Design review: a nanobody against glucose-1-phosphate adenylyltransferase

Target, glucose-1-phosphate adenylyltransferase from Pentapetalae (possibly a single domain): MMPKYMQDTMMLGADYYETDAEVASLLAEGRVPIGIGENTKIKDCIIDKNARIGKNVVIANSAGIQEADRSLEGFYIRSGVTIILKNSVIQDGFVI

Starting nanobody (VHH): EVQLVESGGGLVQPGGSLRLSCTASGMISRILLMGWYRQAPGNQRELAATIRLFGGLYYADSVKGRFTISRDKNTVYLQMNSLKPEDTAVYYCHLFGFNRGGDLQDYWGQGTQVTVSS

Folding the sequences together gives this model.
Amino acid sequence: MMPKYMQDTMMLGADYYETDAEVASLLAEGRVPIGIGENTKIKDCIIDKNARIGKNVVIANSAGIQEADRSLEGFYIRSGVTIILKNSVIQDGFVI
Amino acid sequence: EVQLVESGGGLVQPGGSLRLSCTASGMISRILLMGWYRQAPGNQRELAATIRLFGGLYYADSVKGRFTISRDKNTVYLQMNSLKPEDTAVYYCHLFGFNRGGDLQDYWGQGTQVTVSS
């Protein structure tokens, strides 16, 4: 079990739960389940509903970007806060 | 809808101080952050300071140590000390949060002029 770390972050949750079997099936297919994967580190973030955040993801905005529209990648930045869009997928290993 | 009412701008000598305030009114579900942007003649609008939901603060390098942002419920303040002519700009109040429909939205004030001049 690999821990996840969140700082100054709000999660809006999910509209439904995925069972352990469903999660296992998603992972076997190389897909990302609802929630936040192992060893993911998140800072200064708003995570909208049903977001699928993979493992080994870093959401830290280390570059200090204040405004960005990255909606095609599932997020945008407002006043330095990263917003992970509703129903979006952030693949394993992605760095923000 | 949400309205932002700003006050506190004006004319001040270099080295002086001003305190801006901005009060949000209307149907505000949840405020995620409030802040101040500024736009000087000939420049793009820039973020000066932000206060976030969990108390996190951001200041532009140009104002660090001189400006202090604070918030009391729906009112955000910007204390501006040791003012320089370079701080001359229109200052805009900014709010980012959930509207009544549950969508994230930006709201802007009309702007207040700050002029630092002898």

The site spans strands and loops of the target. Its nonpolar residues M10, L12, I46, V81 and I83 meet side chains from all three CDRs. Binder R52 and D106 form salt bridges with target D44 and R78 respectively, while framework residues Y37 and L47 cover a polar patch of target Q66, E67 and S79.

Numbering is sequential along each chain and follows no antibody scheme. Each design is made from, and compared with, the best so far, called the incumbent. All structures and effects here are model predictions, untested by experiment.

Design 1. L33I in CDR1, T50P in CDR2 and F96Y in CDR3 together have a neutral predicted effect. Isoleucine keeps leucine's contact with target V81 but gives up S79, while proline rests against S79 as threonine does. Tyrosine retains target I83 and trades R78 for I46, and binder R52 gains a hydrogen bond to target Q66. These exchanges appear to balance, and the starting nanobody remains the incumbent.

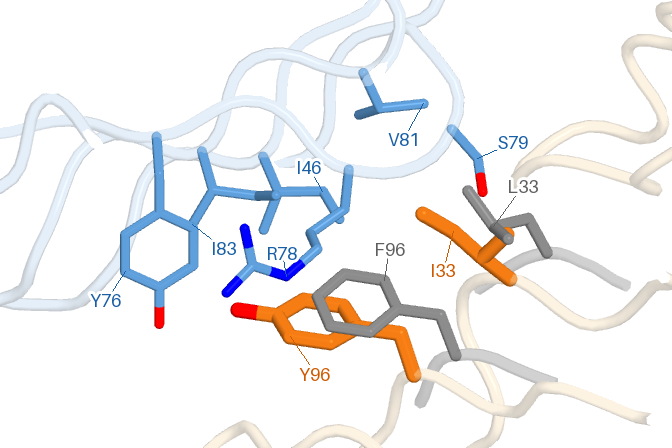
F96Y and L33I beside target I46, Y76, R78, S79, V81 and I83, with old side chains in gray, new ones in orange and target residues in blue. These views use one predicted model apiece and draw its polar contacts as dashes; the text follows the consensus of the predictions, so the two can differ.

Design 2. For F96Y alone, the predicted effect is negative. Phenylalanine lies against target R78 and I83, whereas the tyrosine variant cannot be placed reliably on the target. The added hydroxyl may be hard to accommodate, although design 1 suggests that other mutations can offset the cost.

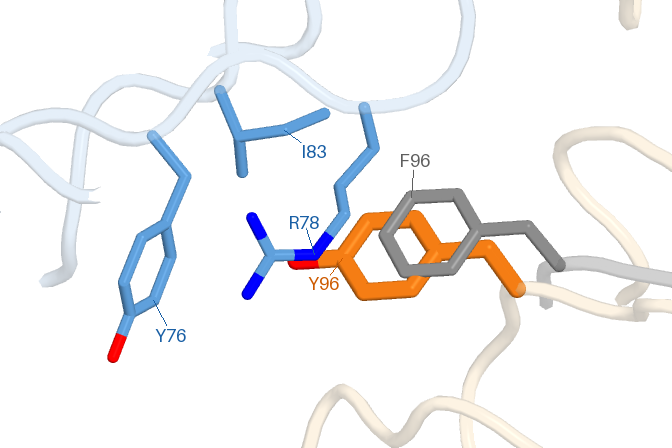
F96Y with target Y76, R78 and I83.

Design 3. L32R and L33R in CDR1 join Y58L in CDR2, and the predicted effect is negative. The original side chains touch target I46, S79 with V81, and Q66 respectively; the variant has no dependable bound model. Placing arginines against a largely nonpolar surface is a plausible cause, but it cannot be separated from the loss of the tyrosine.

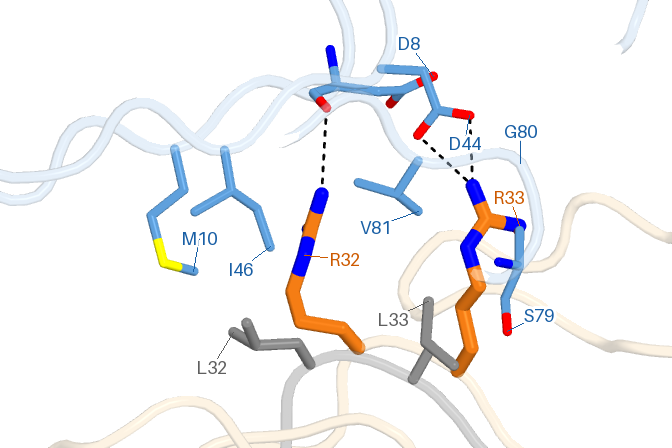
L32R and L33R near target M10, D44, I46, S79 and V81.

Design 4. The predicted effect of F54T, in CDR2, is negative. The phenylalanine ring covers target D8, T9 and M10, a stretch that a small, polar threonine probably cannot span. The variant's position on the target is too uncertain to confirm this.

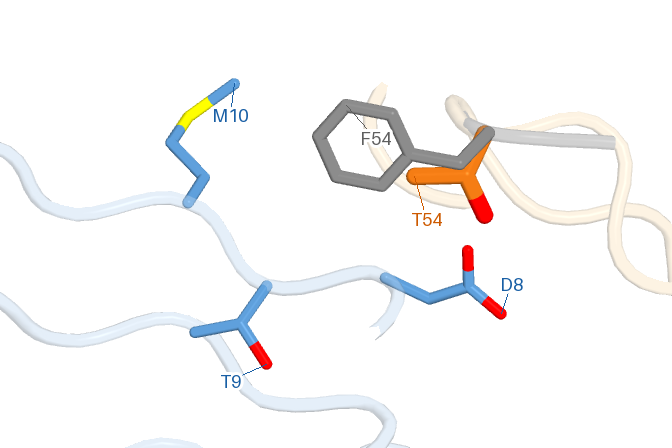
F54T laid onto the incumbent's pose, with target D8, T9 and M10.

Design 5. Combining R52K in CDR2 with N99D and L104I in CDR3 gives a neutral predicted effect. Lysine preserves the salt bridge to target D44 and the contact with V81, but lacks arginine's hydrogen bond to the S79 backbone. Binder position 99 makes no lasting contact in either form, and 104 only grazes the target. Keeping a positive charge at 52 may be enough in this setting.

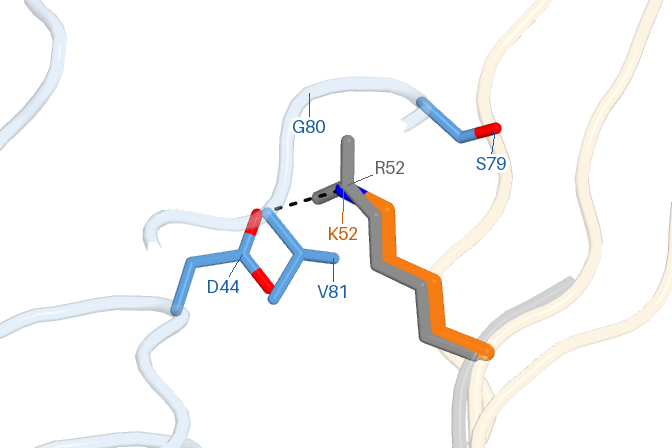
R52K with target D44, S79, G80 and V81.

Design 6. F98W, in CDR3, has a negative predicted effect. Phenylalanine sits against target L12, and tryptophan leaves the nanobody without a convincing placement. The larger ring may not fit, even though it is also aromatic and mostly nonpolar.

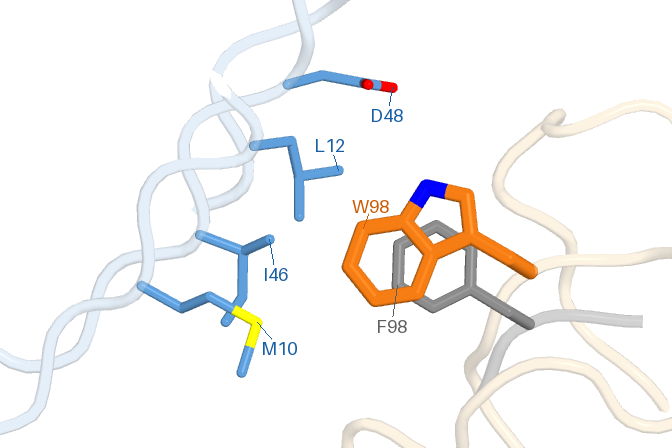
F98W with target M10, L12, I46 and D48.

Design 7. With L33M, F54T and F98H, one in each CDR, the predicted effect is neutral. Methionine keeps target V81 and reaches R78 instead of S79, threonine holds only M10, and histidine exchanges L12 packing for a hydrogen bond to D48. Binder L104 settles against target Y76, while binder R30 leaves target M10 and binder R52 loses its bond to the target backbone. Since F54T is unfavorable alone, one or both companions seem to compensate.

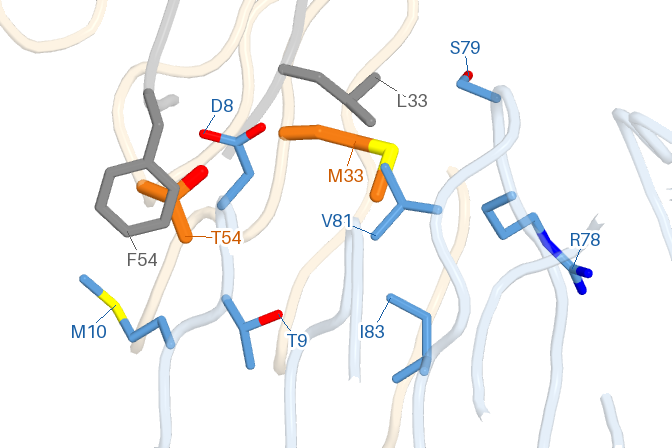
L33M and F54T near target D8, T9, M10, R78, S79 and V81.

Design 8. R30K, in CDR1, is neutral in its predicted effect. Either side chain leans on target M10, presumably through the long hydrocarbon stem that arginine and lysine share.

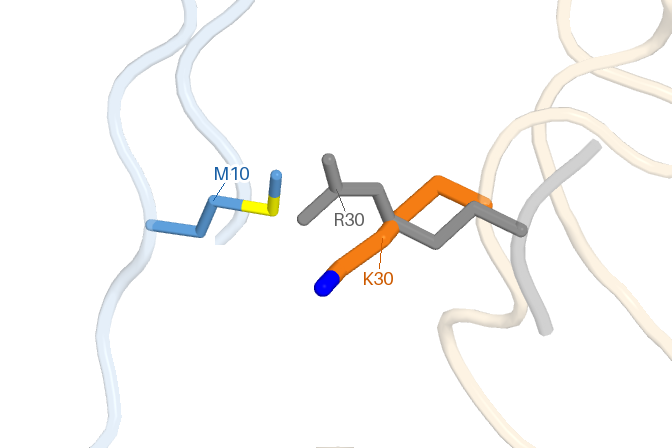
R30K with target M10.

Design 9. When F96L is made alone, the predicted effect is neutral. The smaller leucine only brushes target R78 and I83, where phenylalanine packs against both. The ring's closer contact therefore seems to bring little net benefit. The starting nanobody is still the incumbent.

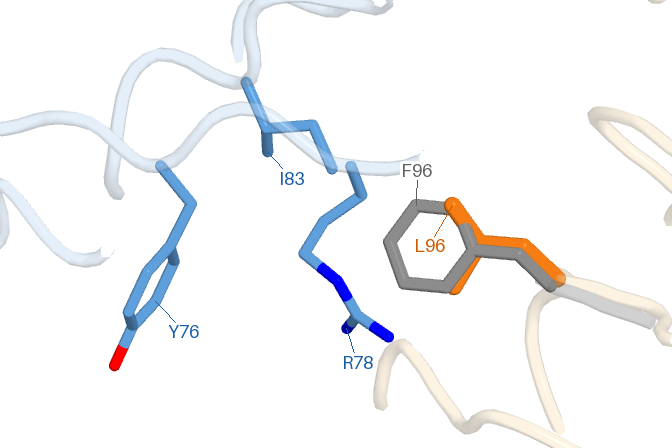
F96L with target Y76, R78 and I83.

Design 10. F54L and Y58F accompany F96L, for a negative predicted effect. No trustworthy model of the new contacts emerges. In the incumbent, the ring at 54 covers target D8 through M10, and the tyrosine at 58 meets target Q66. Because F96L alone is tolerated, suspicion falls on the lost ring at 54, the lost hydroxyl at 58, or the combination of mutations.

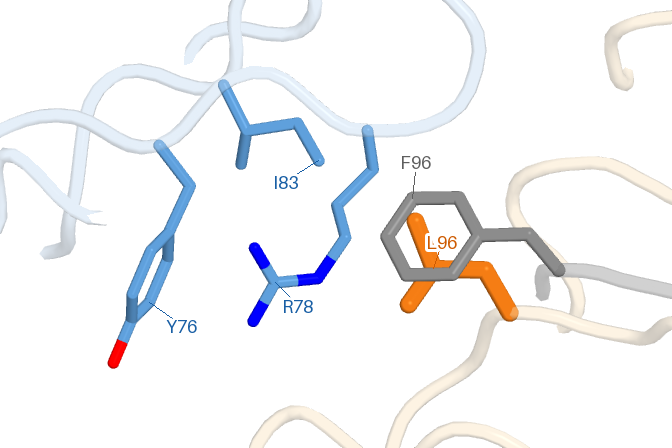
F96L beside target Y76, R78 and I83.

Design 11. The predicted effect of R52Y, F96V and L104F together is negative, and the bound arrangement is uncertain. Tyrosine cannot reproduce arginine's salt bridge to target D44, valine has less reach toward target R78 and I83, and phenylalanine adds bulk where leucine skims target Y76 and I83. Any of these could contribute.

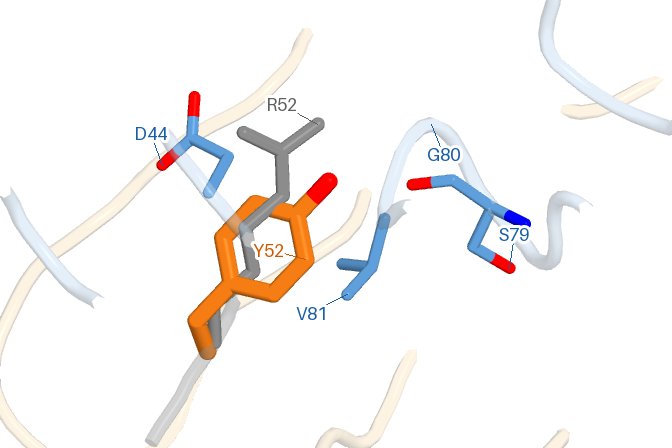
R52Y laid onto the incumbent's pose, with target D44, S79, G80 and V81.

Design 12. On its own, L33H has a negative predicted effect. Leucine contacts target S79 and V81, but the histidine variant finds no reliable fit. Leucine, isoleucine and methionine all reach V81 in tolerated designs, while histidine and arginine appear only in unfavorable ones. This suggests that binder position 33 needs a nonpolar side chain.

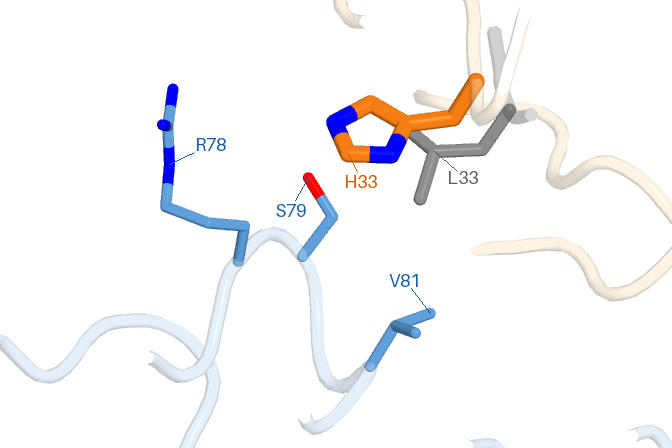
L33H with target R78, S79 and V81.

Design 13. L33I and F96L are combined with D106E in CDR3, and the predicted effect is strongly positive. Isoleucine keeps target V81 and leucine keeps I83, releasing S79 and R78 respectively. Glutamate, one methylene longer than aspartate, retains the salt bridge to target R78 and also packs against it, perhaps taking over a role of the phenylalanine ring. Elsewhere, binder Y37 gains a hydrogen bond to the target S79 backbone, binder R45 a salt bridge to target E67, and binder R52 a hydrogen bond to target Q66; binder R30 loses target M10. F96L alone is neutral, so the gain appears to require at least one of its partners. This design becomes the incumbent, and all three mutations carry forward.

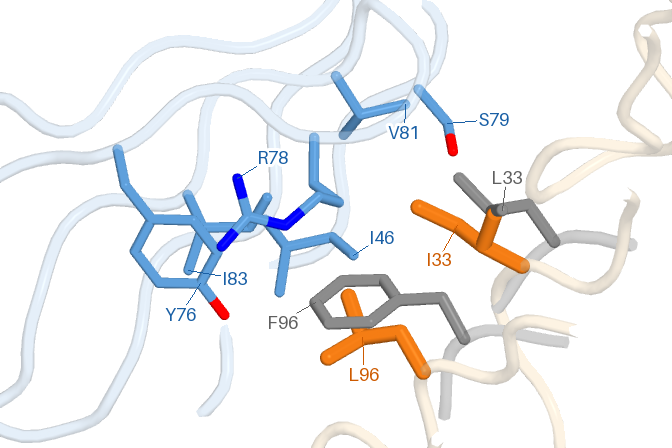
L33I and F96L with target I46, Y76, R78, S79, V81 and I83.

Design 14. For G56K, in CDR2, the predicted effect is positive. Glycine has no stable contact, whereas lysine lies along target D8 and forms salt bridges with D8 and D44. A long, positively charged side chain suits this acidic patch and extends the interface from a previously unused position. G56K joins the incumbent.

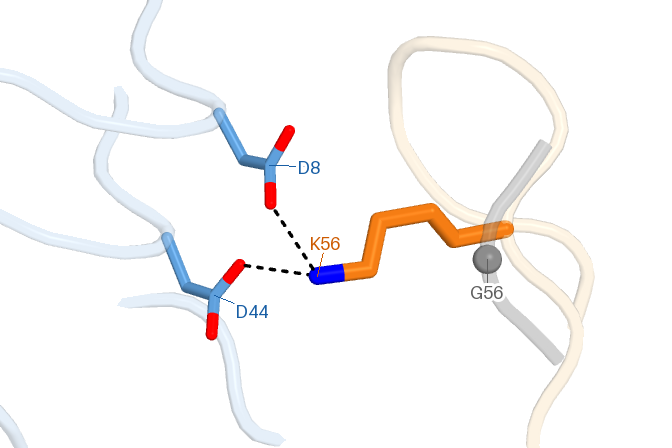
G56K with target D8 and D44.

Design 15. L53P, also in CDR2, has a positive predicted effect. The leucine, which touches target M10 in the starting model, rests on I46 in the incumbent, and proline does the same. The contacts thus do not explain the gain, though proline's restricted backbone may steady the loop in a suitable shape. The mutation is kept.

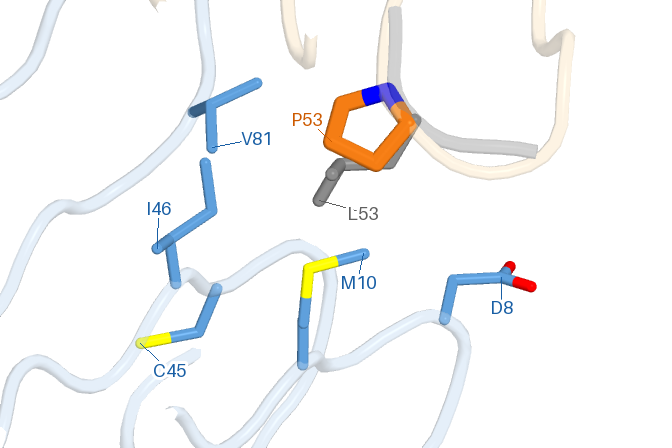
L53P with target D8, M10, C45, I46 and V81.

Design 16. The predicted effect of S29L, in CDR1, is neutral. Neither residue engages the target consistently, so the added nonpolar surface apparently has nothing to cover. The incumbent keeps its serine.

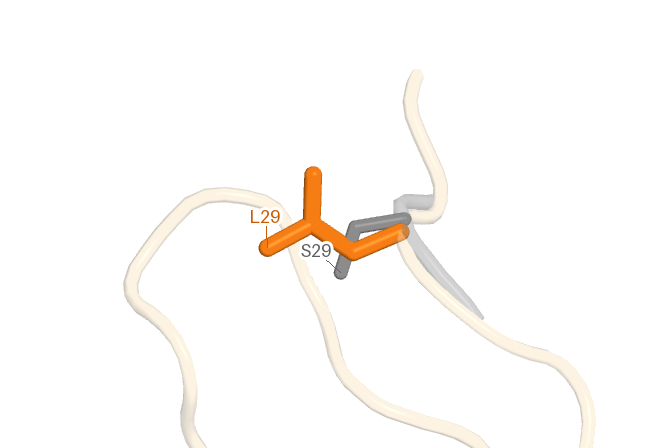
S29L, with no target residue close enough to be drawn.

Design 17. With L104R, in CDR3, the predicted effect is negative. Leucine lightly touches target L12, I46, D48 and I83. Arginine forms a salt bridge to D48, hydrogen bonds to Y76 and packs against Y76 and I83, and binder Y37 gains a hydrogen bond to target E67. However, binder L96 comes away from target I83, and binder R45 and D103 lose their salt bridges to target E67 and K86. The local gains seem to be outweighed by disruption elsewhere, and leucine stays.

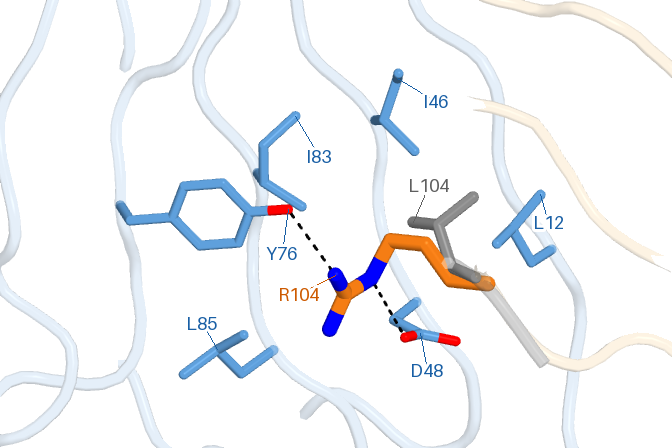
L104R with target L12, I46, D48, Y76, I83 and L85.

Design 18. Q105A, in CDR3, gives a neutral predicted effect. Neither glutamine nor alanine holds a contact with the target. Neighboring binder L104 now packs against target L12, but this brings no clear advantage and the incumbent is unchanged.

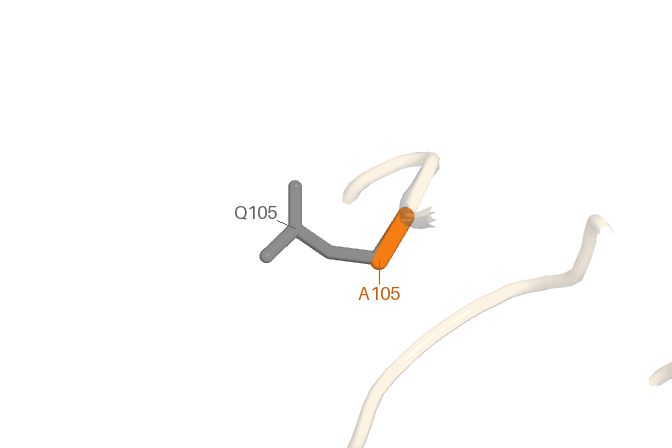
Q105A, with no target residue near enough to be shown.

Design 19. L96F restores the starting residue, and the predicted effect is strongly negative. Phenylalanine touches target Y76 and R78 as well as leucine's partner I83, but binder H94 loses its packing against R78. The choice between these residues is neutral in design 9, so the value of leucine depends on the rest of the binder. One possibility is that the ring crowds target R78 once binder H94 and E106 lie against it. L96 is retained.

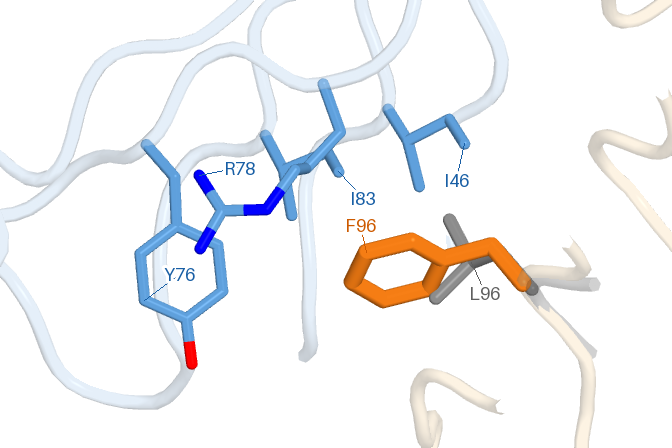
L96F with target I46, Y76, R78 and I83.

The best design overall is design 15, which carries L33I, L53P, G56K, F96L and D106E. Their combined predicted effect relative to the start is strongly positive, and the interface is modelled with confidence.

Final nanobody: EVQLVESGGGLVQPGGSLRLSCTASGMISRILIMGWYRQAPGNQRELAATIRPFGKLYYADSVKGRFTISRDKNTVYLQMNSLKPEDTAVYYCHLLGFNRGGDLQEYWGQGTQVTVSS

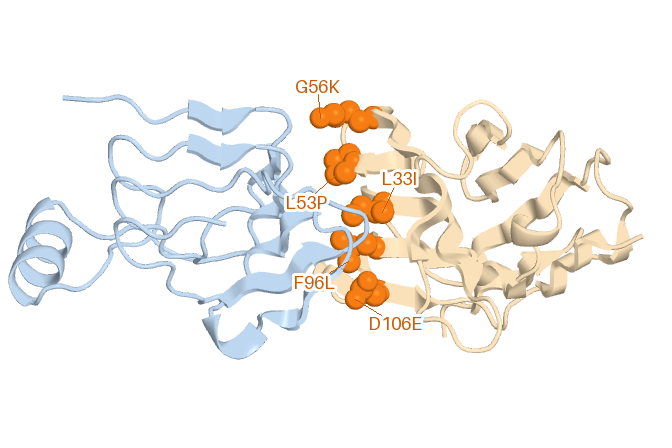
The whole final complex, with the target in pale blue, the binder in pale orange and side chains that differ from the start as orange spheres.

Against the target's nonpolar surface, the predictions favor compact hydrophobic side chains: binder I33 on target V81, L96 on I83, P53 on I46, and L32 on M10 and I46. Single mutations support L96 and P53 in the later background, while I33 is never tested alone. Phenylalanine suits binder 54, over target D8 and T9, and binder 98, over target L12.

Around that surface, the predictions favor complementary charges with enough reach. The clearest case is binder K56, which pairs with target D8 and D44. Binder E106, R45 and D103 pair with target R78, E67 and K86 respectively, although their separate contributions are unknown and R45 also sits near the like charge of R78. Binder Y37, R52 and Y58 supply hydrogen bonds to the target's polar patch at Q66 and S79.

The predictions argue against histidine or arginine at binder 33, tryptophan at 98, threonine at 54 without compensating mutations, and an aromatic ring at 96 in the final background. They also disfavor arginine at 104, whose new contacts come with the loss of existing ones. The mutations tried at 29, 30 and 105 make little predicted difference, so those positions appear to offer some freedom.